# Substitutions in a minibinder against a Lactobacillus alpha/beta hydrolase

The target is an alpha/beta hydrolase from Lactobacillus.

Target sequence: METKKLEIKNFNQRTYQLQTYTVKSDRAPLNKPRPLAIVVPGGSFTHLSVKEGEPVALAYVSRGFNACVVSYNLLQDEGKIYPDAGLDVLSTVDYYRRHAAEYQIDPDKIMTIGFSAGGHIVSAANYLAAE

Starting minibinder: SRRVFYVNLEDIILDAVIETHPGASDDELLARALQVALDIMQDVFFDGEDPEEALRRVLAEYRRRH

Modelled complex:
């Protein structure tokens, strides 16, 4: 399993961080693209819950997904939770679709999952995606 | 259309888990809700099941089992 920590910009040019969890194989049948789970941790919009990040991503990887954890714009980051935290999620979808081969993911099989504050951000991303 | 599935665990899934396990710790409730969401999305992404049917079936089975 390969991991990367990325500093990346959302659609509003605000910086956020992305921790990737990638299982790759060139050996059939394990060389098939995996679904992607984008994990959006909670933490009351002021910090990120450790237990709602990497452990969740690893649970998905163990079940045949590739995964990531979004370190979205928090309240103190001078950004707005809406729309920037939701745009961090959508920008992550876009990033993985543009780099699907690199991360060995199926760009048509993407989910986001969120807990507490992260759940609110997932819902905001869904709303923004519909606009 | 390239659909993305937006899963907010605070909705139906967590409610079902809390109802089924009164007095469980927050950590247990979170782990169980995560497992339910995993079961649903595996069936959707690997078996091609309709998301609404997978949600309904998995939650109904969860309530019967626990």
């Amino acid at each position: 399993m390969e991991t990367k920590k990325l500093e990346i910009k959302n659609f509003n040019q605000r910086t956020y961080q992305l921790q990737t969890y990638t299982v790759k194989s060139d050996r059939a049948p394990l060389n098939k693209p995996r679904p992607l789970a984008i994990v959006v941790p909670g933490g009351s919009f002021t910090h990120l819950s450790v237990k709602e990040g990497e452990p969740v991503a690893l649970a998905y990887v163990s079940r045949g997904f590739n995964a990531c954890v979004v370190s979205y714009n928090l309240l103190q980051d001078e950004g707005k939770i809406y729309p920037d935290a939701g745009l961090d999620v959508l920008s992550t979808v876009d990033y993985y679709r543009r780099h699907a081969a690199e991360y060995q993911i199926d760009p048509d099989k993407i989910m986001t999952i969120g807990f507490s504050a992260g759940g609110h951000i997932v819902s905001a991303a869904n709303y923004l995606a519909a606009e | 259309s390239r659909r993305v599935f937006y899963v907010n665990l605070e909705d139906i899934i967590l409610d079902a888990v809390i109802e089924t396990h009164p007095g469980a710790s927050d950590d247990e409730l979170l782990a169980r809700a995560l497992q339910v969401a995993l079961d649903i999305m595996q069936d959707v992404f690997f078996d091609g099941e309709d998301p609404e049917e997978a949600l309904r079936r998995v939650l109904a089975e969860y309530r019967r089992r626990h």

All structures and binding effects described here are computed predictions, not laboratory measurements.

## Aspartate 39 to methionine, methionine 41 to arginine, phenylalanine 45 to leucine

The starting design serves as the baseline, the best design so far. In its second helix, Asp39 forms a salt bridge with target Arg63, Met41 touches target Met111, and Phe45 nestles among target Pro35, Phe65, Lys109, Ile110 and Met111.

The mutant is predicted to weaken binding greatly and is discarded. It has no reliable bound structure, but a broken salt bridge, a charge on a nonpolar surface and a missing ring could each contribute.

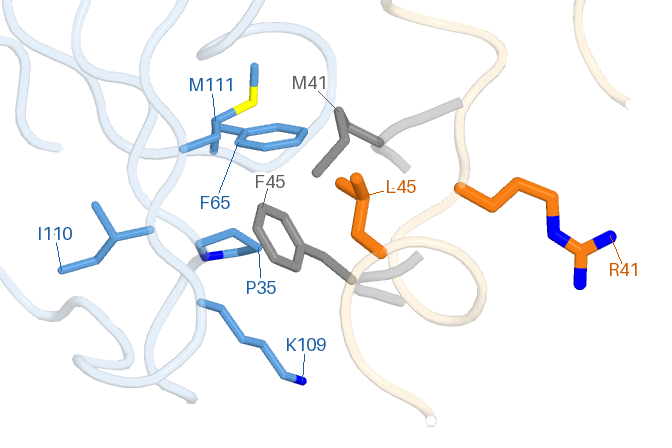
Phenylalanine 45 to leucine and methionine 41 to arginine, overlaid on the earlier pose, with old side chains gray, new ones orange and target residues, including Phe65 and Met111, blue. Here and below, any dashes link polar atoms that lie close in one sampled model; the discussion ignores those that don't recur across predictions.

## Leucine 9 to tyrosine, glutamine 35 to phenylalanine, leucine 38 to asparagine

Binder Leu9, in the first helix, rests on target Ile113 and Phe115. In the second, Gln35 grazes target Arg63, while Leu38 covers target Ala59, Tyr60 and Arg63.

Together the substitutions are predicted to impair binding severely, and the baseline stands. No dependable pose emerges, perhaps because tyrosine crowds its site or asparagine is too polar to replace leucine.

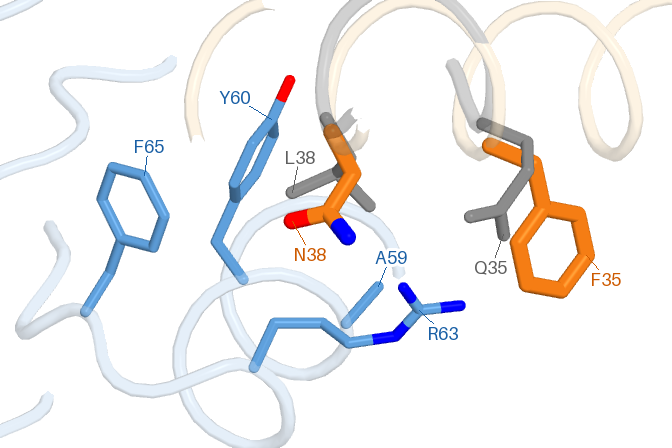
Leucine 38 to asparagine and glutamine 35 to phenylalanine, near target Tyr60 and Arg63.

## Phenylalanine 45 to tyrosine

The binder's Phe45 ring occupies the largely nonpolar site around target Pro35, Phe65 and Met111.

Adding a hydroxyl is predicted to weaken binding sharply, so phenylalanine stays. The mutant cannot be placed with confidence; the site probably lacks either room or a hydrogen-bond partner for the new group.

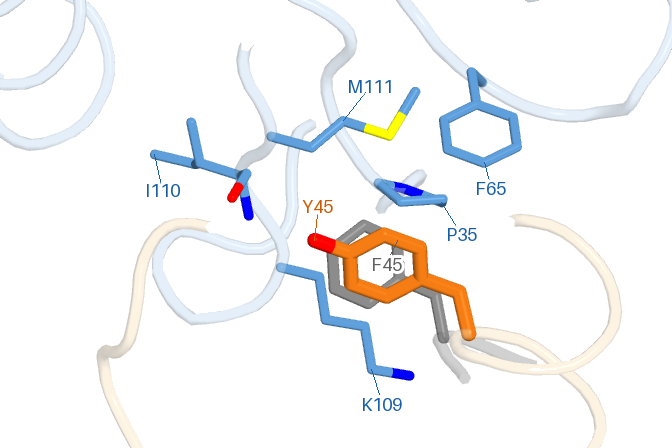
Phenylalanine 45 to tyrosine, among target Pro35, Phe65 and Met111.

## Leucine 30 to isoleucine, glutamine 35 to valine, phenylalanine 46 to proline

Along the binder's second helix, Leu30 meets target Phe115, Gln35 skims target Arg63, and Phe46 lies against target Pro35, Gly64 and Phe65.

This combination is predicted to impair binding greatly and is dropped. Its pose is uncertain, but proline and beta-branched residues generally suit helices poorly, and an aromatic contact is removed.

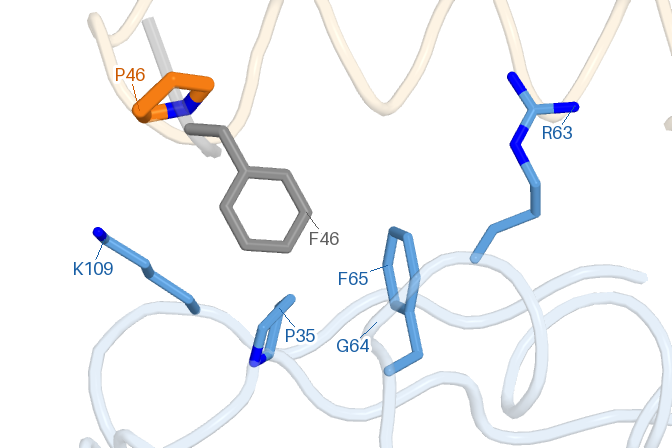
Phenylalanine 46 to proline, beside target Pro35, Gly64 and Phe65.

## Phenylalanine 46 to isoleucine

Here only binder Phe46, which covers target Pro35, Gly64 and Phe65, changes.

Isoleucine is predicted to weaken binding severely, leaving no trustworthy pose, and is not kept. Hydrophobicity alone seems insufficient: the patch may need the reach and flat face of a ring.

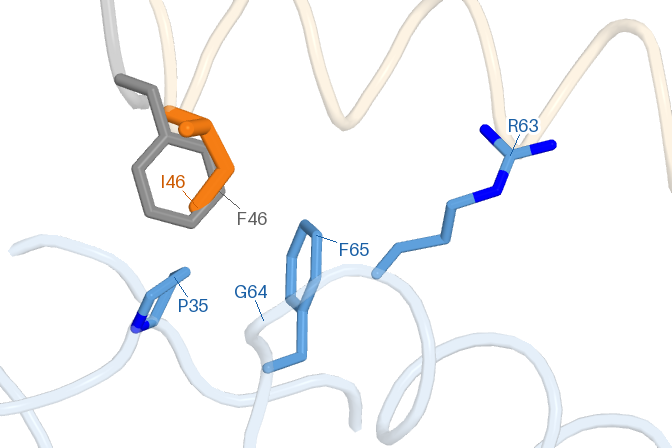
Phenylalanine 46 to isoleucine, beside target Pro35, Gly64 and Phe65.

## Arginine 3 to valine, tyrosine 6 to phenylalanine, leucine 9 to isoleucine

Binder Arg3, in a loop, hardly reaches the target. Tyr6, on the binder's strand, contacts target Leu90, Thr112, Val122, Ala125 and Asn126. Binder Leu9 supplements its packing with a backbone hydrogen bond to target Gly114.

The set is predicted to impair binding greatly and is rejected. Val3 stays peripheral, and Phe6 keeps the ring's contacts while adding target Ala129, but Ile9 loses steady contact. Branching near the backbone at position 9 is a likely cause, though it is not isolated.

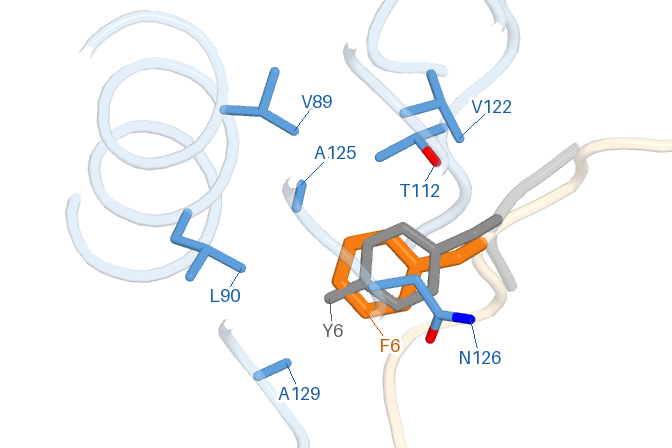
Tyrosine 6 to phenylalanine, among target Leu90, Val122, Asn126 and Ala129.

## Glutamine 42 to proline

From the binder's second helix, Gln42 hydrogen-bonds to both the backbone and the side chain of target Arg63.

Proline is predicted to weaken binding sharply, and the baseline is retained. Pro42 makes no lasting target contact. It cannot donate glutamine's hydrogen bonds and may also distort the helix.

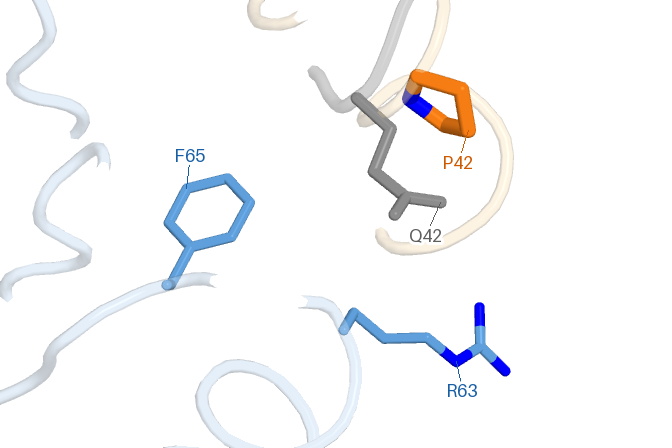
Glutamine 42 to proline, near target Arg63 and Phe65.

## Methionine 41 to phenylalanine

Binder Met41 leans from the second helix onto target Met111.

This substitution is predicted to strengthen binding, and the mutant becomes the baseline. Phe41 has the same partner, so the contacts alone do not explain the gain; a rigid ring may fill the space better.

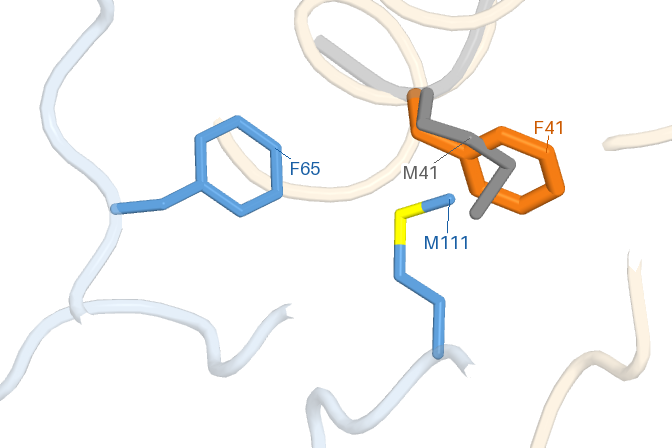
Methionine 41 to phenylalanine, near target Phe65 and Met111.

## Arginine 2 to asparagine, tyrosine 6 to isoleucine, leucine 9 to valine

The binder's loop residue Arg2 touches target Arg97 and forms a salt bridge with target Asp108. Binder Tyr6 sits by target Leu90 and Val122, and binder Leu9 by target Ile113 and Phe115.

The mutant is predicted to impair binding severely and is set aside. No reliable pose is found; all three replacements are shorter and may fall short of their partners.

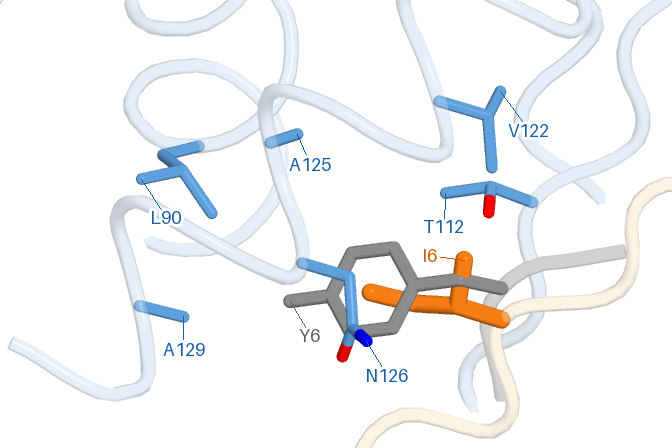
Tyrosine 6 to isoleucine, among target Leu90, Thr112 and Val122.

## Phenylalanine 5 to tyrosine, leucine 34 to phenylalanine, valine 36 to isoleucine

On the binder's strand, Phe5 pairs its backbone with target Ile110 and Thr112 and touches target Met111. In the second helix, Leu34 meets target Val56, while Val36 has no steady partner.

These changes are predicted to improve binding, and all enter the baseline. Tyr5 adds a hydrogen bond involving the backbone with target Thr112, and Phe34 spreads across target Val56, Ala59, Tyr60 and Phe115. Ile36 stays clear of the target. The new contacts plausibly outweigh packing lost at binder Val7, Glu10 and Leu30, although no single substitution can be credited.

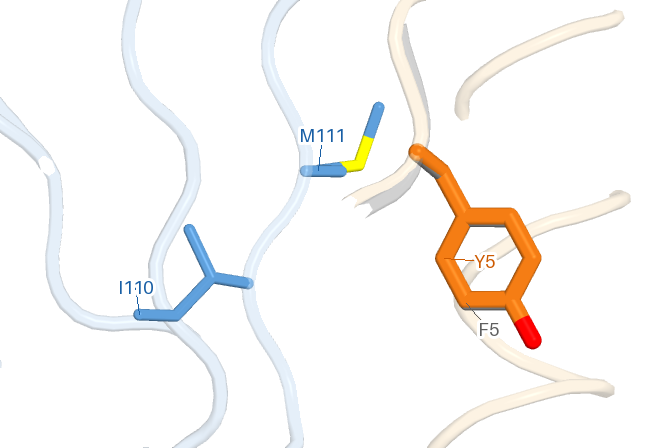
Phenylalanine 5 to tyrosine, beside target Ile110 and Met111.

## Tyrosine 5 to valine

Binder Tyr5 lies over target Met111, within the paired strands.

Valine is predicted to weaken binding greatly, so tyrosine remains. Strand pairing and the Met111 contact survive, but the extra bond to target Thr112 disappears, and binder Phe34 loses target Ala59 and Tyr60. Despite new packing along the strand, removing the ring may unsettle the helix.

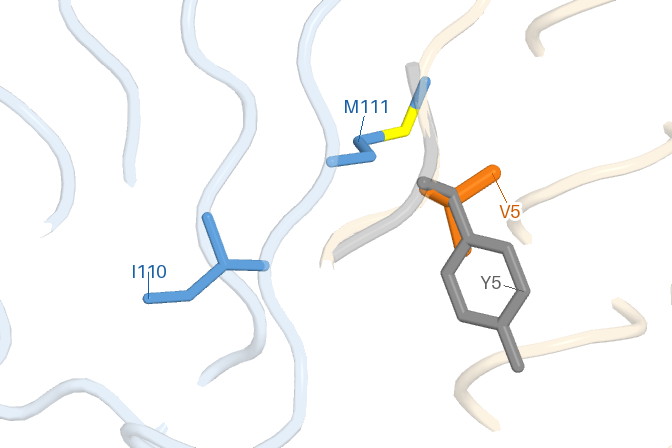
Tyrosine 5 to valine, beside target Ile110 and Met111.

## Arginine 2 to lysine, alanine 37 to glutamate

Binder Arg2 engages target Arg97 and Asp108, while Ala37, in the second helix, just brushes target Tyr60 and Ile113.

The pair is predicted to impair binding severely and is discarded without a credible pose. Lysine preserves the charge, so suspicion falls on glutamate in a cramped, nonpolar spot, but the effects are not separated.

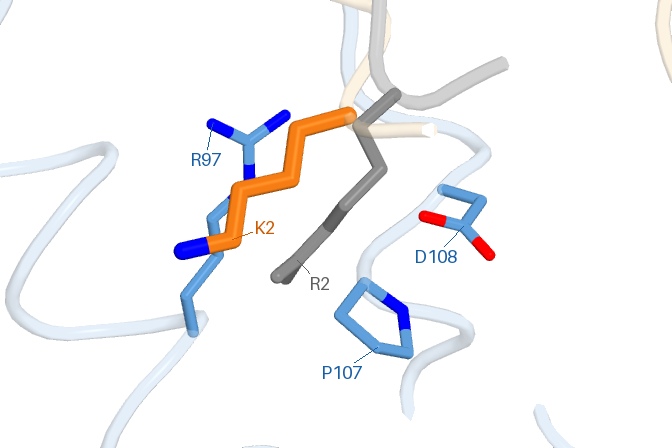
Arginine 2 to lysine, near target Arg97 and Asp108.

## Glutamine 35 to lysine, leucine 38 to phenylalanine, phenylalanine 46 to tyrosine

Binder Gln35 lies at the edge of target Arg63, binder Leu38 contacts target Tyr60 and Arg63, and binder Phe46 covers target Pro35, Gly64 and Phe65.

This mutant is predicted to weaken binding greatly and is not adopted. Phe38 gains target Phe65, but Tyr46 loses it and hydrogen-bonds to the backbone of target Gly64. Lys35 brings a positive charge near target Arg63. Repulsion and rearranged packing may both contribute.

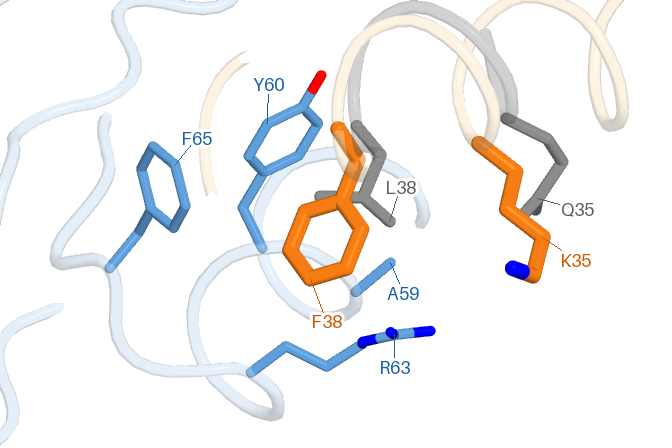
Leucine 38 to phenylalanine and glutamine 35 to lysine, near target Tyr60, Arg63 and Phe65.

## Threonine 20 to isoleucine, leucine 30 to lysine

Binder Thr20 sits in a loop without steady target contact, and binder Leu30 rests on target Phe115.

The substitutions are predicted to strengthen binding, and both join the baseline. Lys30 still touches Phe115 while forming a salt bridge with target Glu52 and a hydrogen bond to target Ser116. Its nonpolar stem and charged tip seem well matched to this mixed surface. Ile20 remains off the interface, though an indirect contribution is possible.

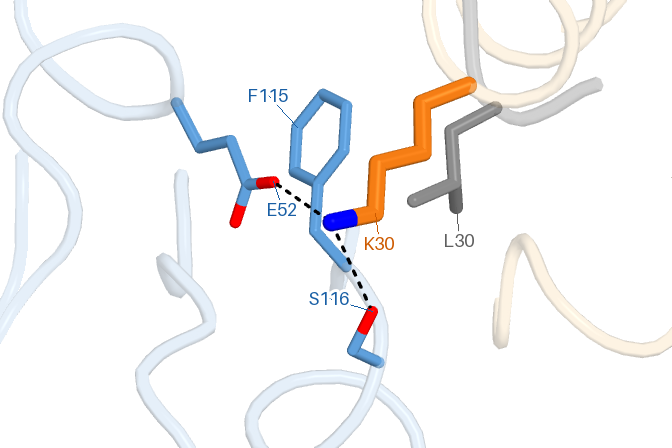
Leucine 30 to lysine, among target Glu52, Phe115 and Ser116.

## Asparagine 8 to aspartate, phenylalanine 34 to histidine

Asn8, on the binder's strand, hydrogen-bonds to target Ser123 and the backbone of target Gly119. Binder Phe34 contacts target Val56, Ala59 and Phe115.

The mutant is predicted to weaken binding, leaving the baseline unchanged. Asp8 loses both hydrogen bonds, plausibly because it lacks the amide donor. His34 touches target Val56, Tyr60 and Phe115, but may be too polar for them.

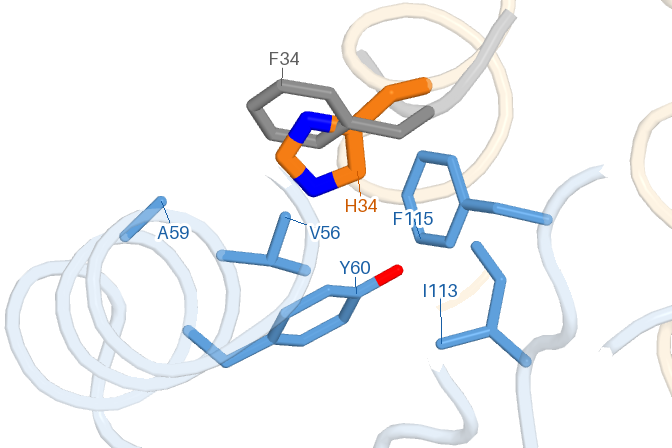
Phenylalanine 34 to histidine, among target Val56, Tyr60 and Phe115.

## Tyrosine 5 to leucine, glutamate 10 to threonine

Binder Tyr5 covers target Met111, and Glu10, in the first helix, only grazes target Ser116.

Together they are predicted to impair binding greatly when replaced, and neither substitution is kept. Thr10 gains contacts with target Phe115 and Ser116, but Leu5 lacks the extra bond to target Thr112, and the salt bridge from binder Asp27 to target Lys51 is lost. As with valine, the missing ring at position 5 may be responsible.

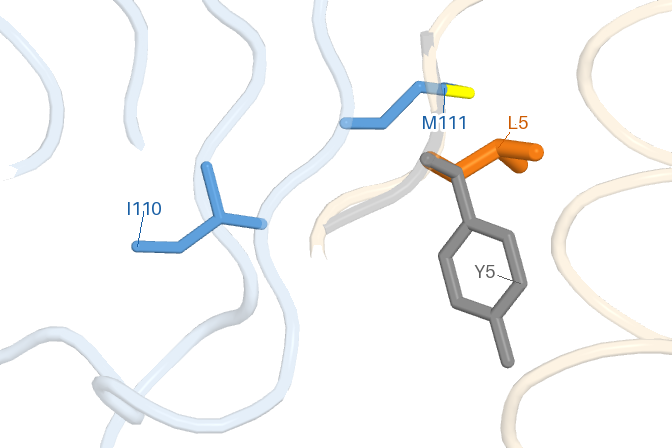
Tyrosine 5 to leucine, beside target Ile110 and Met111.

## Leucine 9 to methionine

Binder Leu9 fits against target Ile113, Gly114 and Phe115.

Methionine is predicted to weaken binding sharply, so leucine stays. Met9 keeps the same partners and backbone bond, leaving the result unexplained locally. Binder Lys30 loses its packing against target Glu52 and Phe115, hinting that the longer chain disturbs a neighbor.

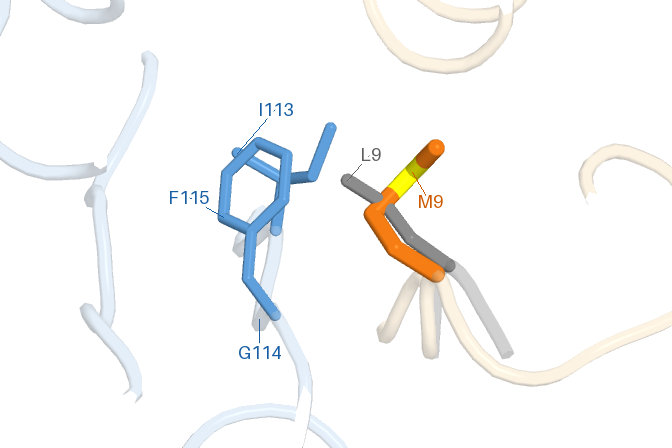
Leucine 9 to methionine, against target Ile113, Gly114 and Phe115.

## Arginine 3 to leucine, phenylalanine 46 to valine

Binder Arg3 lightly touches target Asp108 and Ile110, while binder Phe46 lies on target Pro35, Gly64 and Phe65.

The pair is predicted to impair binding and is dropped. Leu3 remains marginal and Val46 has no steady contact, again suggesting that position 46 needs a ring's reach.

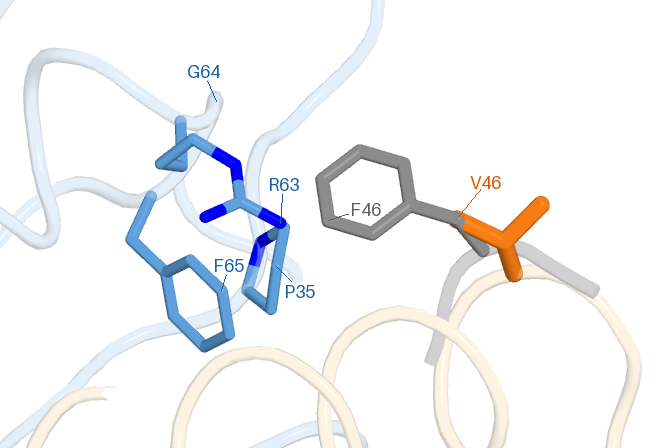
Phenylalanine 46 to valine, beside target Pro35, Gly64 and Phe65.

## The resulting design and what the target favors

The best design carries phenylalanine 5 to tyrosine, threonine 20 to isoleucine, leucine 30 to lysine, leucine 34 to phenylalanine, valine 36 to isoleucine and methionine 41 to phenylalanine. Together these are predicted to improve binding greatly over the start, with a confidently modelled interface.

Final minibinder: SRRVYYVNLEDIILDAVIEIHPGASDDELKARAFQIALDIFQDVFFDGEDPEEALRRVLAEYRRRH

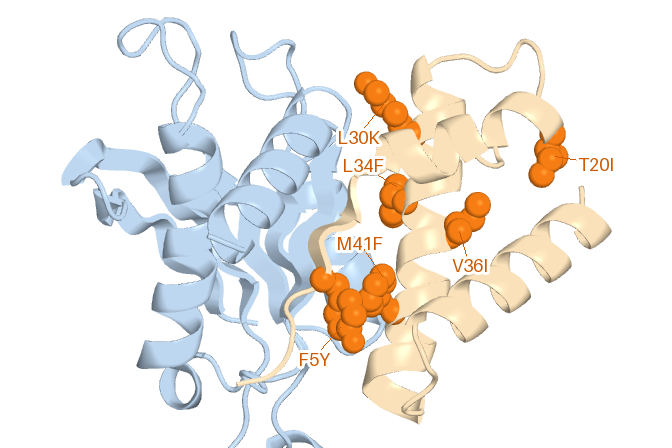
The final complex, with the target pale blue, the binder pale orange and the substituted side chains as orange spheres.

The predictions favor a binder strand whose backbone pairs with target Ile110, Thr112 and Gly114. Along this segment they prefer aromatic rings at binder positions 5 and 6, a hydrogen-bonding amide at 8, and leucine just beyond the strand at 9.

On the binder's second helix, they favor phenylalanine at 34, 41, 45 and 46 and leucine at 38, covering the target's nonpolar surface from Val56 and Phe115 to Met111, Phe65 and Pro35. Polar partners border this surface: binder Asp27 and Lys30 meet target Lys51 and Glu52, while binder Asp39 and Gln42 hold target Arg63.

The predictions disfavor proline in this helix, aliphatic replacements at binder positions 5 and 46, a hydroxyl on the ring at 45, and even a conservative change at 9. On the less direct evidence of combined substitutions, they also discourage charge at 37 or 41 and a positive side chain beside target Arg63.